Sequence variants of a nanobody modelled against a Bacteroidota response regulatory domain-containing protein

Target, a response regulatory domain-containing protein from Bacteroidota (possibly one domain of it): METIIVQDKDESILDVLTLALEQEGFEVISVNTCDEKKILELIDKQRPHAVMLDIRLSDQDCIEVCKMIKLKYPHLPVIALSCNSNVHEQYHEDGFDGYIQKPFDLDLLYKVIRKHISK

Starting nanobody: EVQLVESGGGVVQPGGSLRLSCAASGFTISDYILYWYRQAAGIERELIASILISGSTLYVDSVKGRFTISRDNSENTMYLQMNSLRAEDTGLYYCAALNQISDDGSDEVTLYWGQGTLVTVSS

The predicted pose of the binder on its target:
């Protein structure tokens, strides 16, 4: 059973993501802060198959967390969640392996996650 | 002005049915993620169902197969059809709506709440 860490500071989005991913058969660990130490400790302890990080335009902390994840766990997929319309162009430069633009539907959510976990 | 108004709560026997309504004004519900939450006495508010912008629906296990969330875009109203009601379904039911899109690249999101409608399941 694959495990996904999901970070978003909006608890209602976390509720939806958790329910959606659990319905698709994933184990979900939700985090409402983009704290480098906390997220790296969760990765080390839980050994997830992917990490999803909510990216706000002014939220440089989550981009730095992504960079630290890729340095320490270069094979762990890190997927950006963003409401920014240009995320499809920016995510790779920010260090992410993939992206989901908000708002999203279940088909897109599952397709992106399955794509990156199977690599 | 954004408003969500729940209605349809009441007293019902176990095994019964109720239909809750959440009428929205000041925004178009098809542009929002829509939620039903419930709060039993002494417990924190919990998500029970959601309908996504795409129309996809999600349910917690405790209500799956018994509750149906839906929306009517022409009436700007969300519904919760509750069947096979149980004593543990008693509580205050809230609708909520979330806009996660900003128009300037900021991700300031706004969550709107209704005031709640009471459902009591007792024999």
């Amino acid at each position: 059973m694959e495990t996904i860490i999901v970070q978003d500071k909006d608890e209602s989005i976390l509720d939806v993501l958790t329910l959606a991913l659990e319905q698709e058969g994933f184990e979900v660990i939700s985090v409402n802060t983009c704290d480098e130490k906390k997220i790296l400790e969760l990765i080390d302890k839980q050994r997830p198959h992917a990490v999803m990080l909510d990216i706000r335009l002014s939220d440089q902390d989550c981009i730095e967390v992504c960079k630290m994840i890729k340095l320490k766990y270069p094979h762990l997929p890190v997927i950006a969640l963003s409401c920014n319309s240009n995320v499809h162009e920016q995510y790779h430069e920010d260090g992410f392996d993939g992206y989901i633009q908000k708002p999203f539907d279940l088909d897109l959510l599952y397709k992106v996650i399955r794509k990156h976990i199977s690599k | 002005e954004v408003q969500l108004v729940e209605s349809g709560g009441g007293v019902v026997q176990p095994g019964g049915s109720l239909r809750l309504s959440c009428a929205a004004s000041g925004f178009t519900i098809s542009d929002y993620i829509l939620y039903w939450y419930r709060q039993a006495a002494g417990i924190e508010r919990e998500l029970i169902a959601s309908i996504l912008i795409s129309g996809s629906t999600l349910y917690v296990d405790s209500v799956k197969g018994r509750f149906t969330i839906s929306r009517d875009n022409s009436e700007n109203t969300m519904y919760l059809q509750m069947n096979s009601l149980r004593a543990e379904d008693t509580g205050l039911y809230y609708c909520a709506a979330l806009n996660q899109i900003s128009d300037d690249g900021s991700d300031e999101v706004t969550l709107y709440w209704g005031q709640g409608t009471l459902v009591t399941v007792s024999s």

The site on the target comprises a helical face bearing Ser12, Ile13, Asp15, Val16, Leu19, Ala20 and Gln23, the neighboring stretch from Lys102 to Leu106, and loops carrying Lys9, Asp10, Ile55 to Ser58, and Cys83. Numbering is sequential along each chain and follows no antibody scheme.

In the starting complex, nanobody Tyr35 and Tyr37 hydrogen-bond to the helical face, and framework residues Leu47 and Val60 rest against it. CDR2 covers target Leu19, Ala20, Pro103, Asp105 and Leu106, while CDR3 reaches Asp10, Ile13, Arg56, Lys102 and Pro103.

Structures and outcomes alike are computed rather than measured, each effect being inferred from how a structure prediction model scores the interface. All changes are in the nanobody. Each mutant is built on and compared with the baseline, the best design up to that point.

The mutant p.Ile101Tyr scores about level with the starting design. In CDR3, isoleucine and tyrosine both lie against target Pro103, and the added ring and hydroxyl find no new partner. The change is not kept.

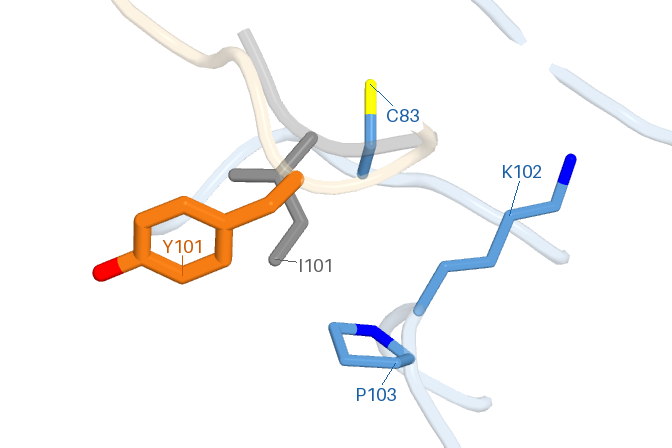
Close-up of p.Ile101Tyr, with the old side chain gray, the new one orange, and target Cys83, Lys102 and Pro103 blue. Each close-up shows one of several predicted models, with close polar atoms joined by dashes; the description keeps to bonds found in a majority of the models.

The pair p.Leu58Ser+p.Gly105Asp is predicted to bind far worse. In the baseline, CDR2 Leu58 nestles among target Leu19, Ala20 and Leu106, whereas CDR3 Gly105 only grazes target Leu57. The mutant cannot be placed reliably. Losing hydrophobic packing to a small polar serine is a plausible cause, but the two changes are not separated.

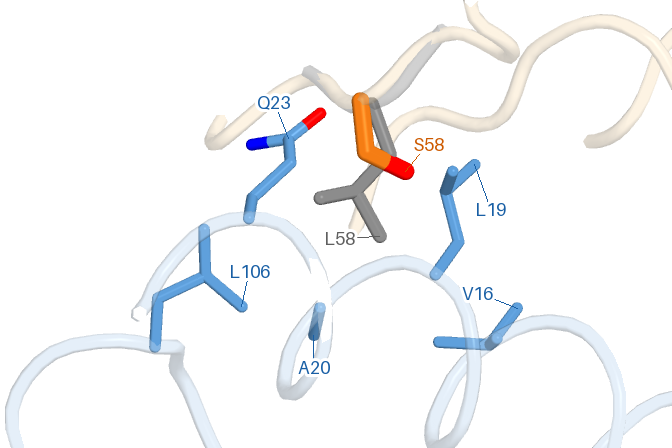
The p.Leu58Ser change, overlaid on the baseline pose, with target Val16, Leu19, Ala20, Gln23 and Leu106.

The change p.Ser50Leu is predicted to be tolerated, with no clear gain. CDR2 Ser50 scarcely reaches target Val16, and leucine closes the gap. Nanobody Ile33 also gains contact with Val16, and Val109 with target Asp10. The extra packing brings no evident reward, and the baseline stands.

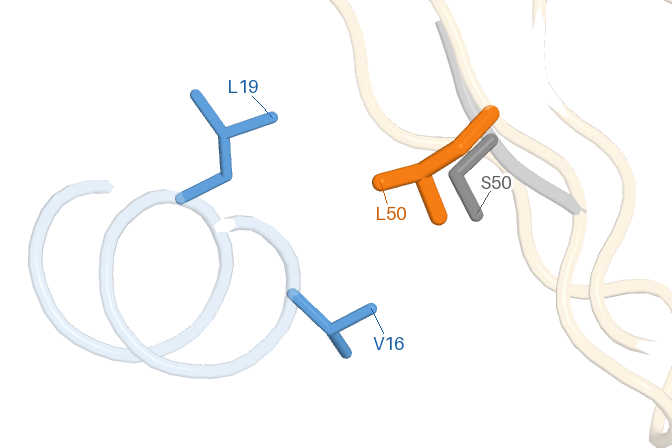
The p.Ser50Leu change beside target Val16 and Leu19.

The calculation disfavors p.Leu52Pro+p.Ile101Leu. The original side chains meet target Leu106 and Pro103, respectively, and the mutant has no dependable pose. Proline may distort CDR2, or the different branching of leucine may suit CDR3 less well.

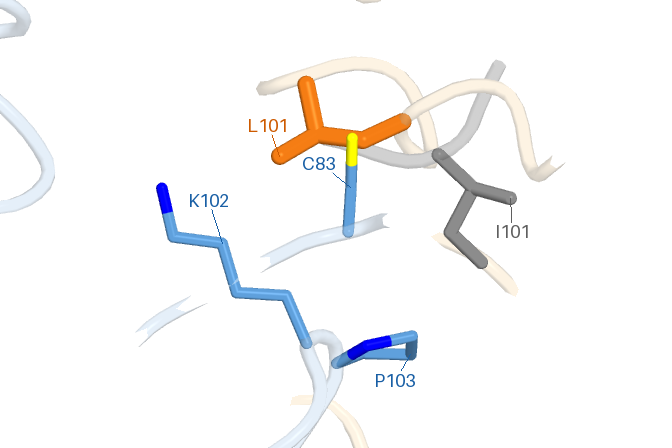
The p.Ile101Leu change with target Cys83, Lys102 and Pro103.

With p.Ser56Ile, the design scores far below the baseline. CDR2 Ser56 sits against target Leu106, which might seem to invite a hydrophobic replacement, yet no reliable complex emerges. The position may lack room for isoleucine or may need a hydroxyl.

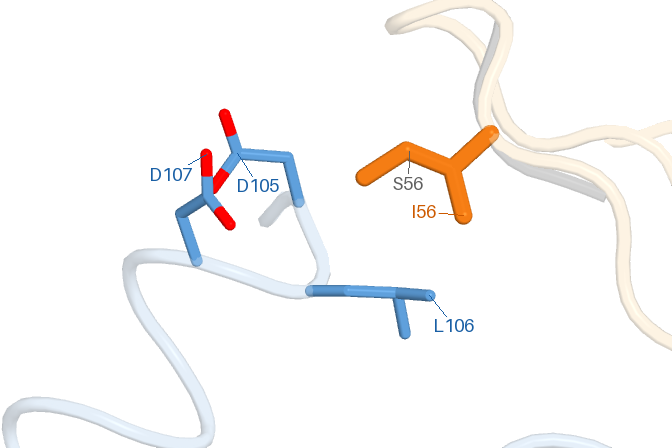
The p.Ser56Ile change, overlaid on the baseline pose, with target Asp105, Leu106 and Asp107.

The mutant p.Leu52Tyr+p.Leu58Met is far inferior by the score. Both CDR2 leucines contact target Leu106, and Leu58 also spans to the helical face. A bulky ring and a flexible, unbranched chain may fit this patch poorly, although the mutant's placement is uncertain and neither change can be blamed individually.

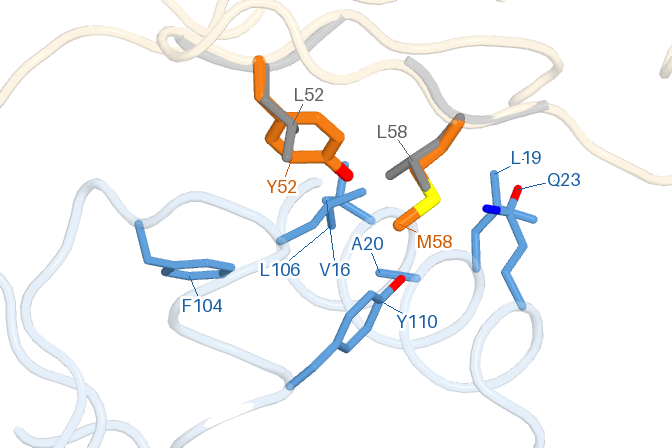
The p.Leu52Tyr+p.Leu58Met changes, overlaid on the baseline pose, with target Val16, Leu19, Ala20, Gln23, Phe104, Leu106 and Tyr110.

The change p.Gln100Leu is predicted to be damaging. CDR3 Gln100 lies along target Lys102 and Pro103, and leucine exchanges its polar amide for hydrocarbon. Without a trustworthy pose for the mutant, the contacts do not explain the loss.

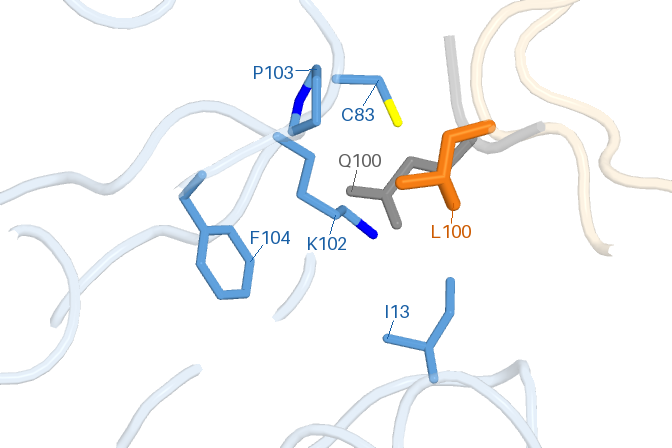
The p.Gln100Leu change among target Ile13, Cys83, Lys102, Pro103 and Phe104.

The calculation treats p.Ser56Thr as roughly neutral. Threonine preserves the contact with target Leu106, although nanobody Asp107 loses its backbone hydrogen bond to target Arg56. Since threonine and isoleucine are both beta-branched, their contrast suggests that small size or a hydroxyl matters here. Serine stays in the baseline.

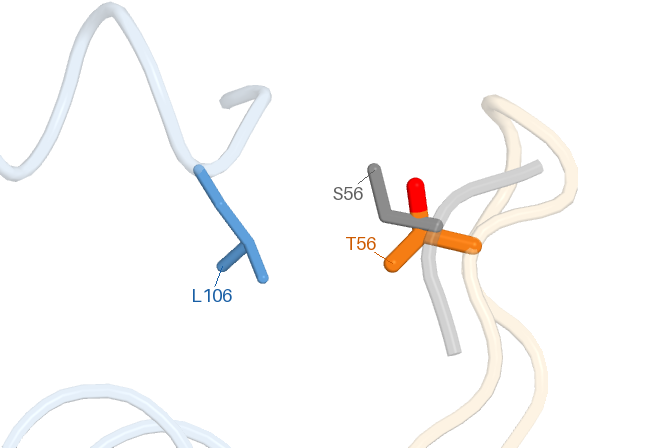
The p.Ser56Thr change next to target Leu106.

The combination p.Tyr59Asn+p.Gly105Ser scores below the baseline. CDR2 Tyr59 and CDR3 Gly105 only brush target Leu19 and Leu57, respectively, and the mutant is not placed with confidence. Such slight contacts explain little; the tyrosine may support the nanobody's own structure, or the glycine may permit a particular loop shape.

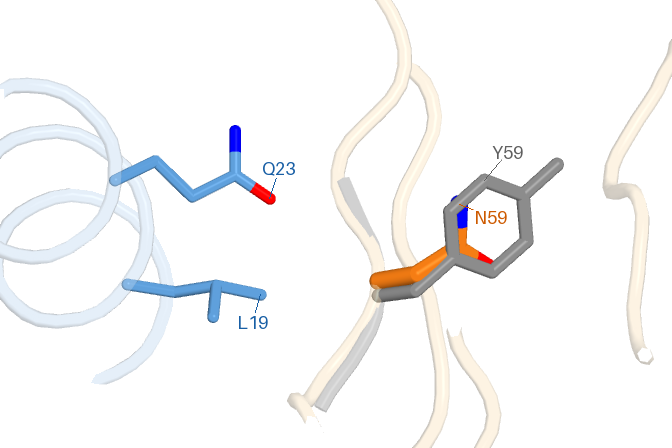
The p.Tyr59Asn change with target Leu19 and Gln23.

At the same positions, p.Tyr59Glu+p.Gly105Tyr is predicted to bind worse. An acid and a large ring replace the two marginal contacts, and the pose is again unresolved. A loss with such different replacements suggests that at least one original residue has a structural role.

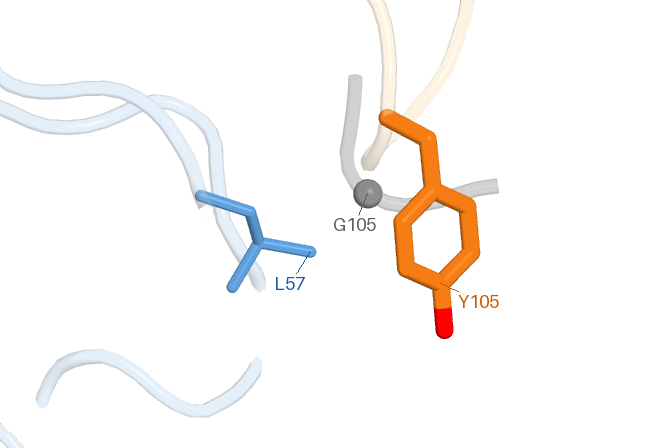
The p.Gly105Tyr change beside target Leu57.

The mutant p.Leu58Met+p.Gly105Arg is strongly disfavored by the calculation. It alters the leucine bridging target Leu19, Ala20 and Leu106, puts a long cation near target Leu57, and yields no credible complex. Every mutant lacking Leu58 so far drops steeply, which implicates that residue, though each carries a second change.

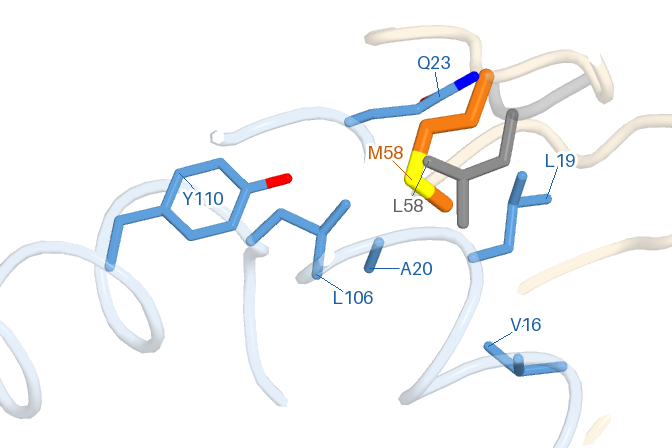
The p.Leu58Met change among target Val16, Leu19, Ala20, Gln23, Leu106 and Tyr110.

By the score, p.Ser102Glu+p.Leu111Ala is inferior to the baseline. These CDR3 residues originally make only glancing contact with target Cys83 and Ser12, respectively, and their replacements cannot be positioned reliably. Either the added charge or the lost leucine bulk could be responsible.

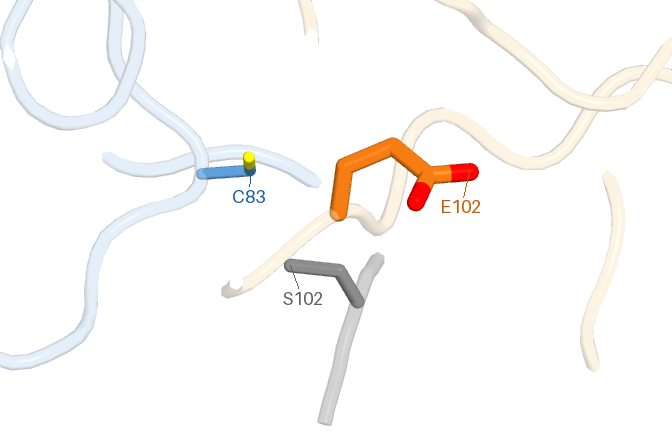
The p.Ser102Glu change near target Cys83.

The mutant p.Ser54Asn is predicted to bind about as well as the baseline. CDR2 Ser54 rests against target Asp105, and asparagine forms a hydrogen bond to it instead. That bond may merely repay the cost of displacing water, and the starting design remains the baseline.

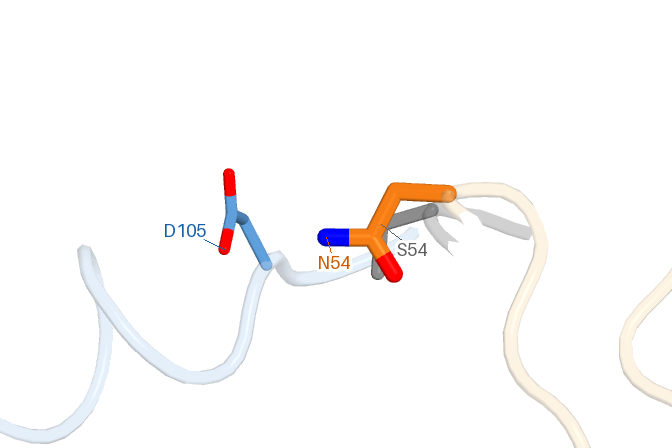
The p.Ser54Asn change with target Asp105.

The pair p.Gln100Leu+p.Val109Asp is predicted to bind better and becomes the baseline. Position 100 trades contact with target Lys102 for hydrophobic Ile13 while keeping Pro103, which nanobody Ile101 releases. CDR3 Val109 hardly meets target Asp10, whereas Asp109 lies against it and forms a salt bridge with target Arg56, despite the nearby like charges of target Asp8 and Asp10. Because p.Gln100Leu alone is disfavored, the gain appears to require Asp109, by itself or in cooperation with Leu100.

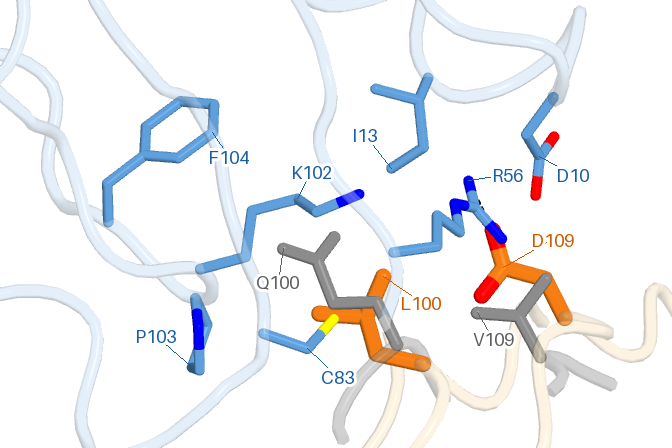
The p.Gln100Leu+p.Val109Asp changes with target Asp10, Ile13, Arg56, Cys83, Lys102, Pro103 and Phe104.

On this background, p.Ile101Leu scores below the baseline. Ile101 now just skims target Cys83, and leucine holds no consistent target contact. Nanobody Asp109 is also no longer close to target Asp8, which should if anything help. The contacts thus leave the result unexplained, and isoleucine is retained.

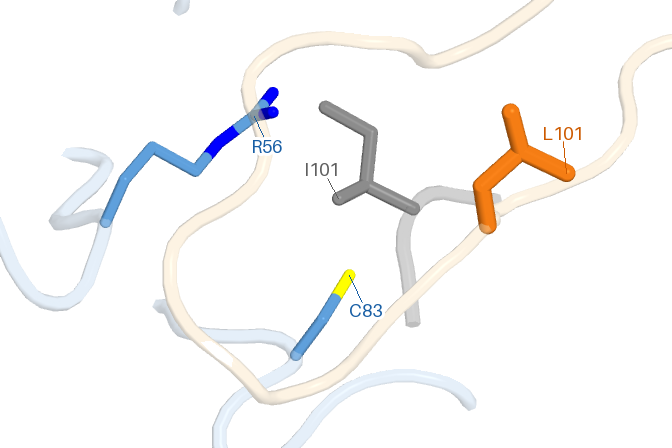
The p.Ile101Leu change with target Arg56 and Cys83.

Applied to the current baseline, p.Ser50Leu is predicted to be highly advantageous and is carried forward. As before, leucine fills the space beside target Val16 that serine leaves open, and nanobody Ile33 joins it. Nanobody Ser54 gains a hydrogen bond to target Asp105, while Leu98 loses contact with target Asp10. The same change is neutral in the starting design, so its value depends on the CDR3 changes, perhaps because they seat the nanobody where this hydrophobic packing counts for more.

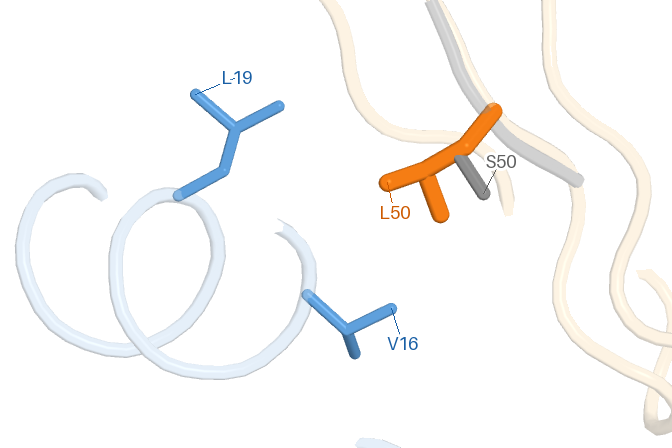
The p.Ser50Leu change alongside target Val16 and Leu19.

The calculation favors p.Glu108Asp+p.Asp109Ser, and both changes enter the baseline. CDR3 Glu108 forms a salt bridge with target Lys9, and the shorter Asp108 pairs with both Lys9 and Arg56. Ser109 gives up the aspartate's bridge to Arg56 but hydrogen-bonds to target Asp10, removing a like-charge encounter. Together they appear to keep the attraction and shed the repulsion, although neither is tested alone.

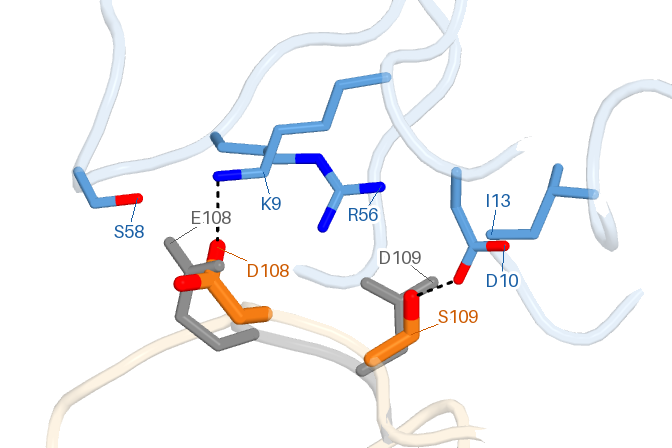
The p.Glu108Asp+p.Asp109Ser changes with target Lys9, Asp10, Ile13, Arg56 and Ser58.

The change p.Leu111Ser is predicted to be severely damaging and is not kept. In this baseline Leu111 presses on target Ser12, which serine scarcely reaches. Nanobody Tyr35 loses its packing against target Ser12 and Val16, and its hydrogen bond moves from the Ser12 backbone to the side chain. New hydrogen bonds to target Gln23, from nanobody Lys64 and the Tyr59 backbone, do not compensate. Leu111 plausibly braces Tyr35 against the helix.

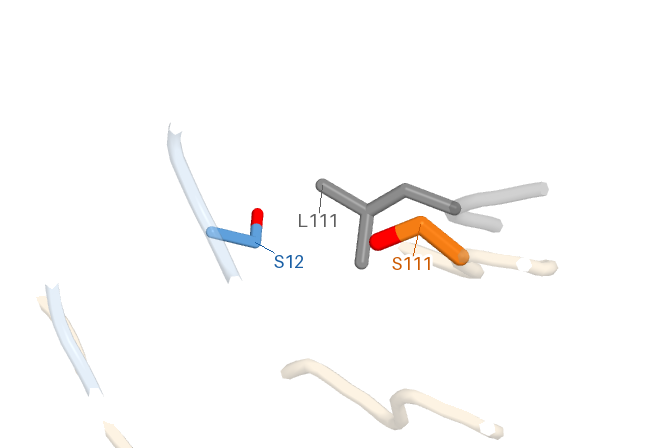
The p.Leu111Ser change next to target Ser12.

The best design overall carries p.Ser50Leu+p.Gln100Leu+p.Glu108Asp+p.Val109Ser relative to the start. It is predicted to bind far better than the starting nanobody, and its interface is modelled with confidence.

Final nanobody: EVQLVESGGGVVQPGGSLRLSCAASGFTISDYILYWYRQAAGIERELIALILISGSTLYVDSVKGRFTISRDNSENTMYLQMNSLRAEDTGLYYCAALNLISDDGSDDSTLYWGQGTLVTVSS

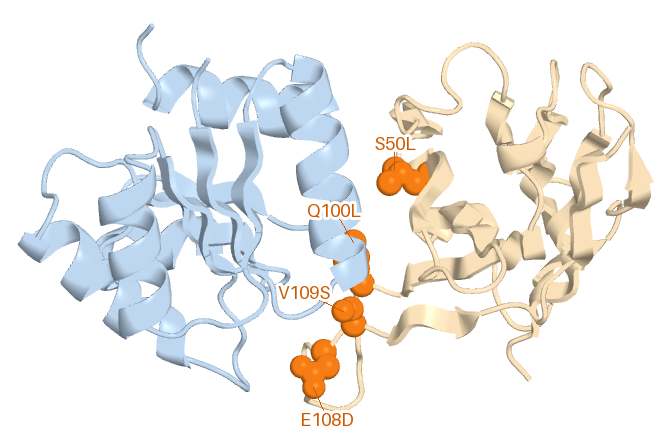
The whole final complex, with the target pale blue, the nanobody pale orange, and side chains that differ from the start as orange spheres.

For this target, the predictions favor aliphatic cover over the hydrophobic surface of the site. Nanobody Ile33, Leu50 and Leu52 surround target Val16, Leu58 joins target Leu19 and Ala20 to Leu106, and Leu100 spans target Ile13 and Pro103. Context matters: Leu100 is disfavored alone, and Leu50 helps only once CDR3 has changed. Along the helix, nanobody Tyr35 and Tyr37 supply hydrogen bonds to target Ser12 and Asp15, with a bulky hydrophobic residue preferred at position 111.

At the polar margins, the predictions favor small hydrogen-bonding side chains and matched charges. Serine or asparagine suits nanobody position 54, and serine or threonine position 56, both near target Asp105. The preferred CDR3 arrangement has aspartate at 108, between target Lys9 and Arg56, together with a neutral hydroxyl at 109 facing target Asp10. The substitutions to avoid are isoleucine at 56, leucine at 101 and serine at 111. On the less direct evidence of paired changes, nanobody Leu52, Tyr59, Gly105 and especially Leu58 are best left in place.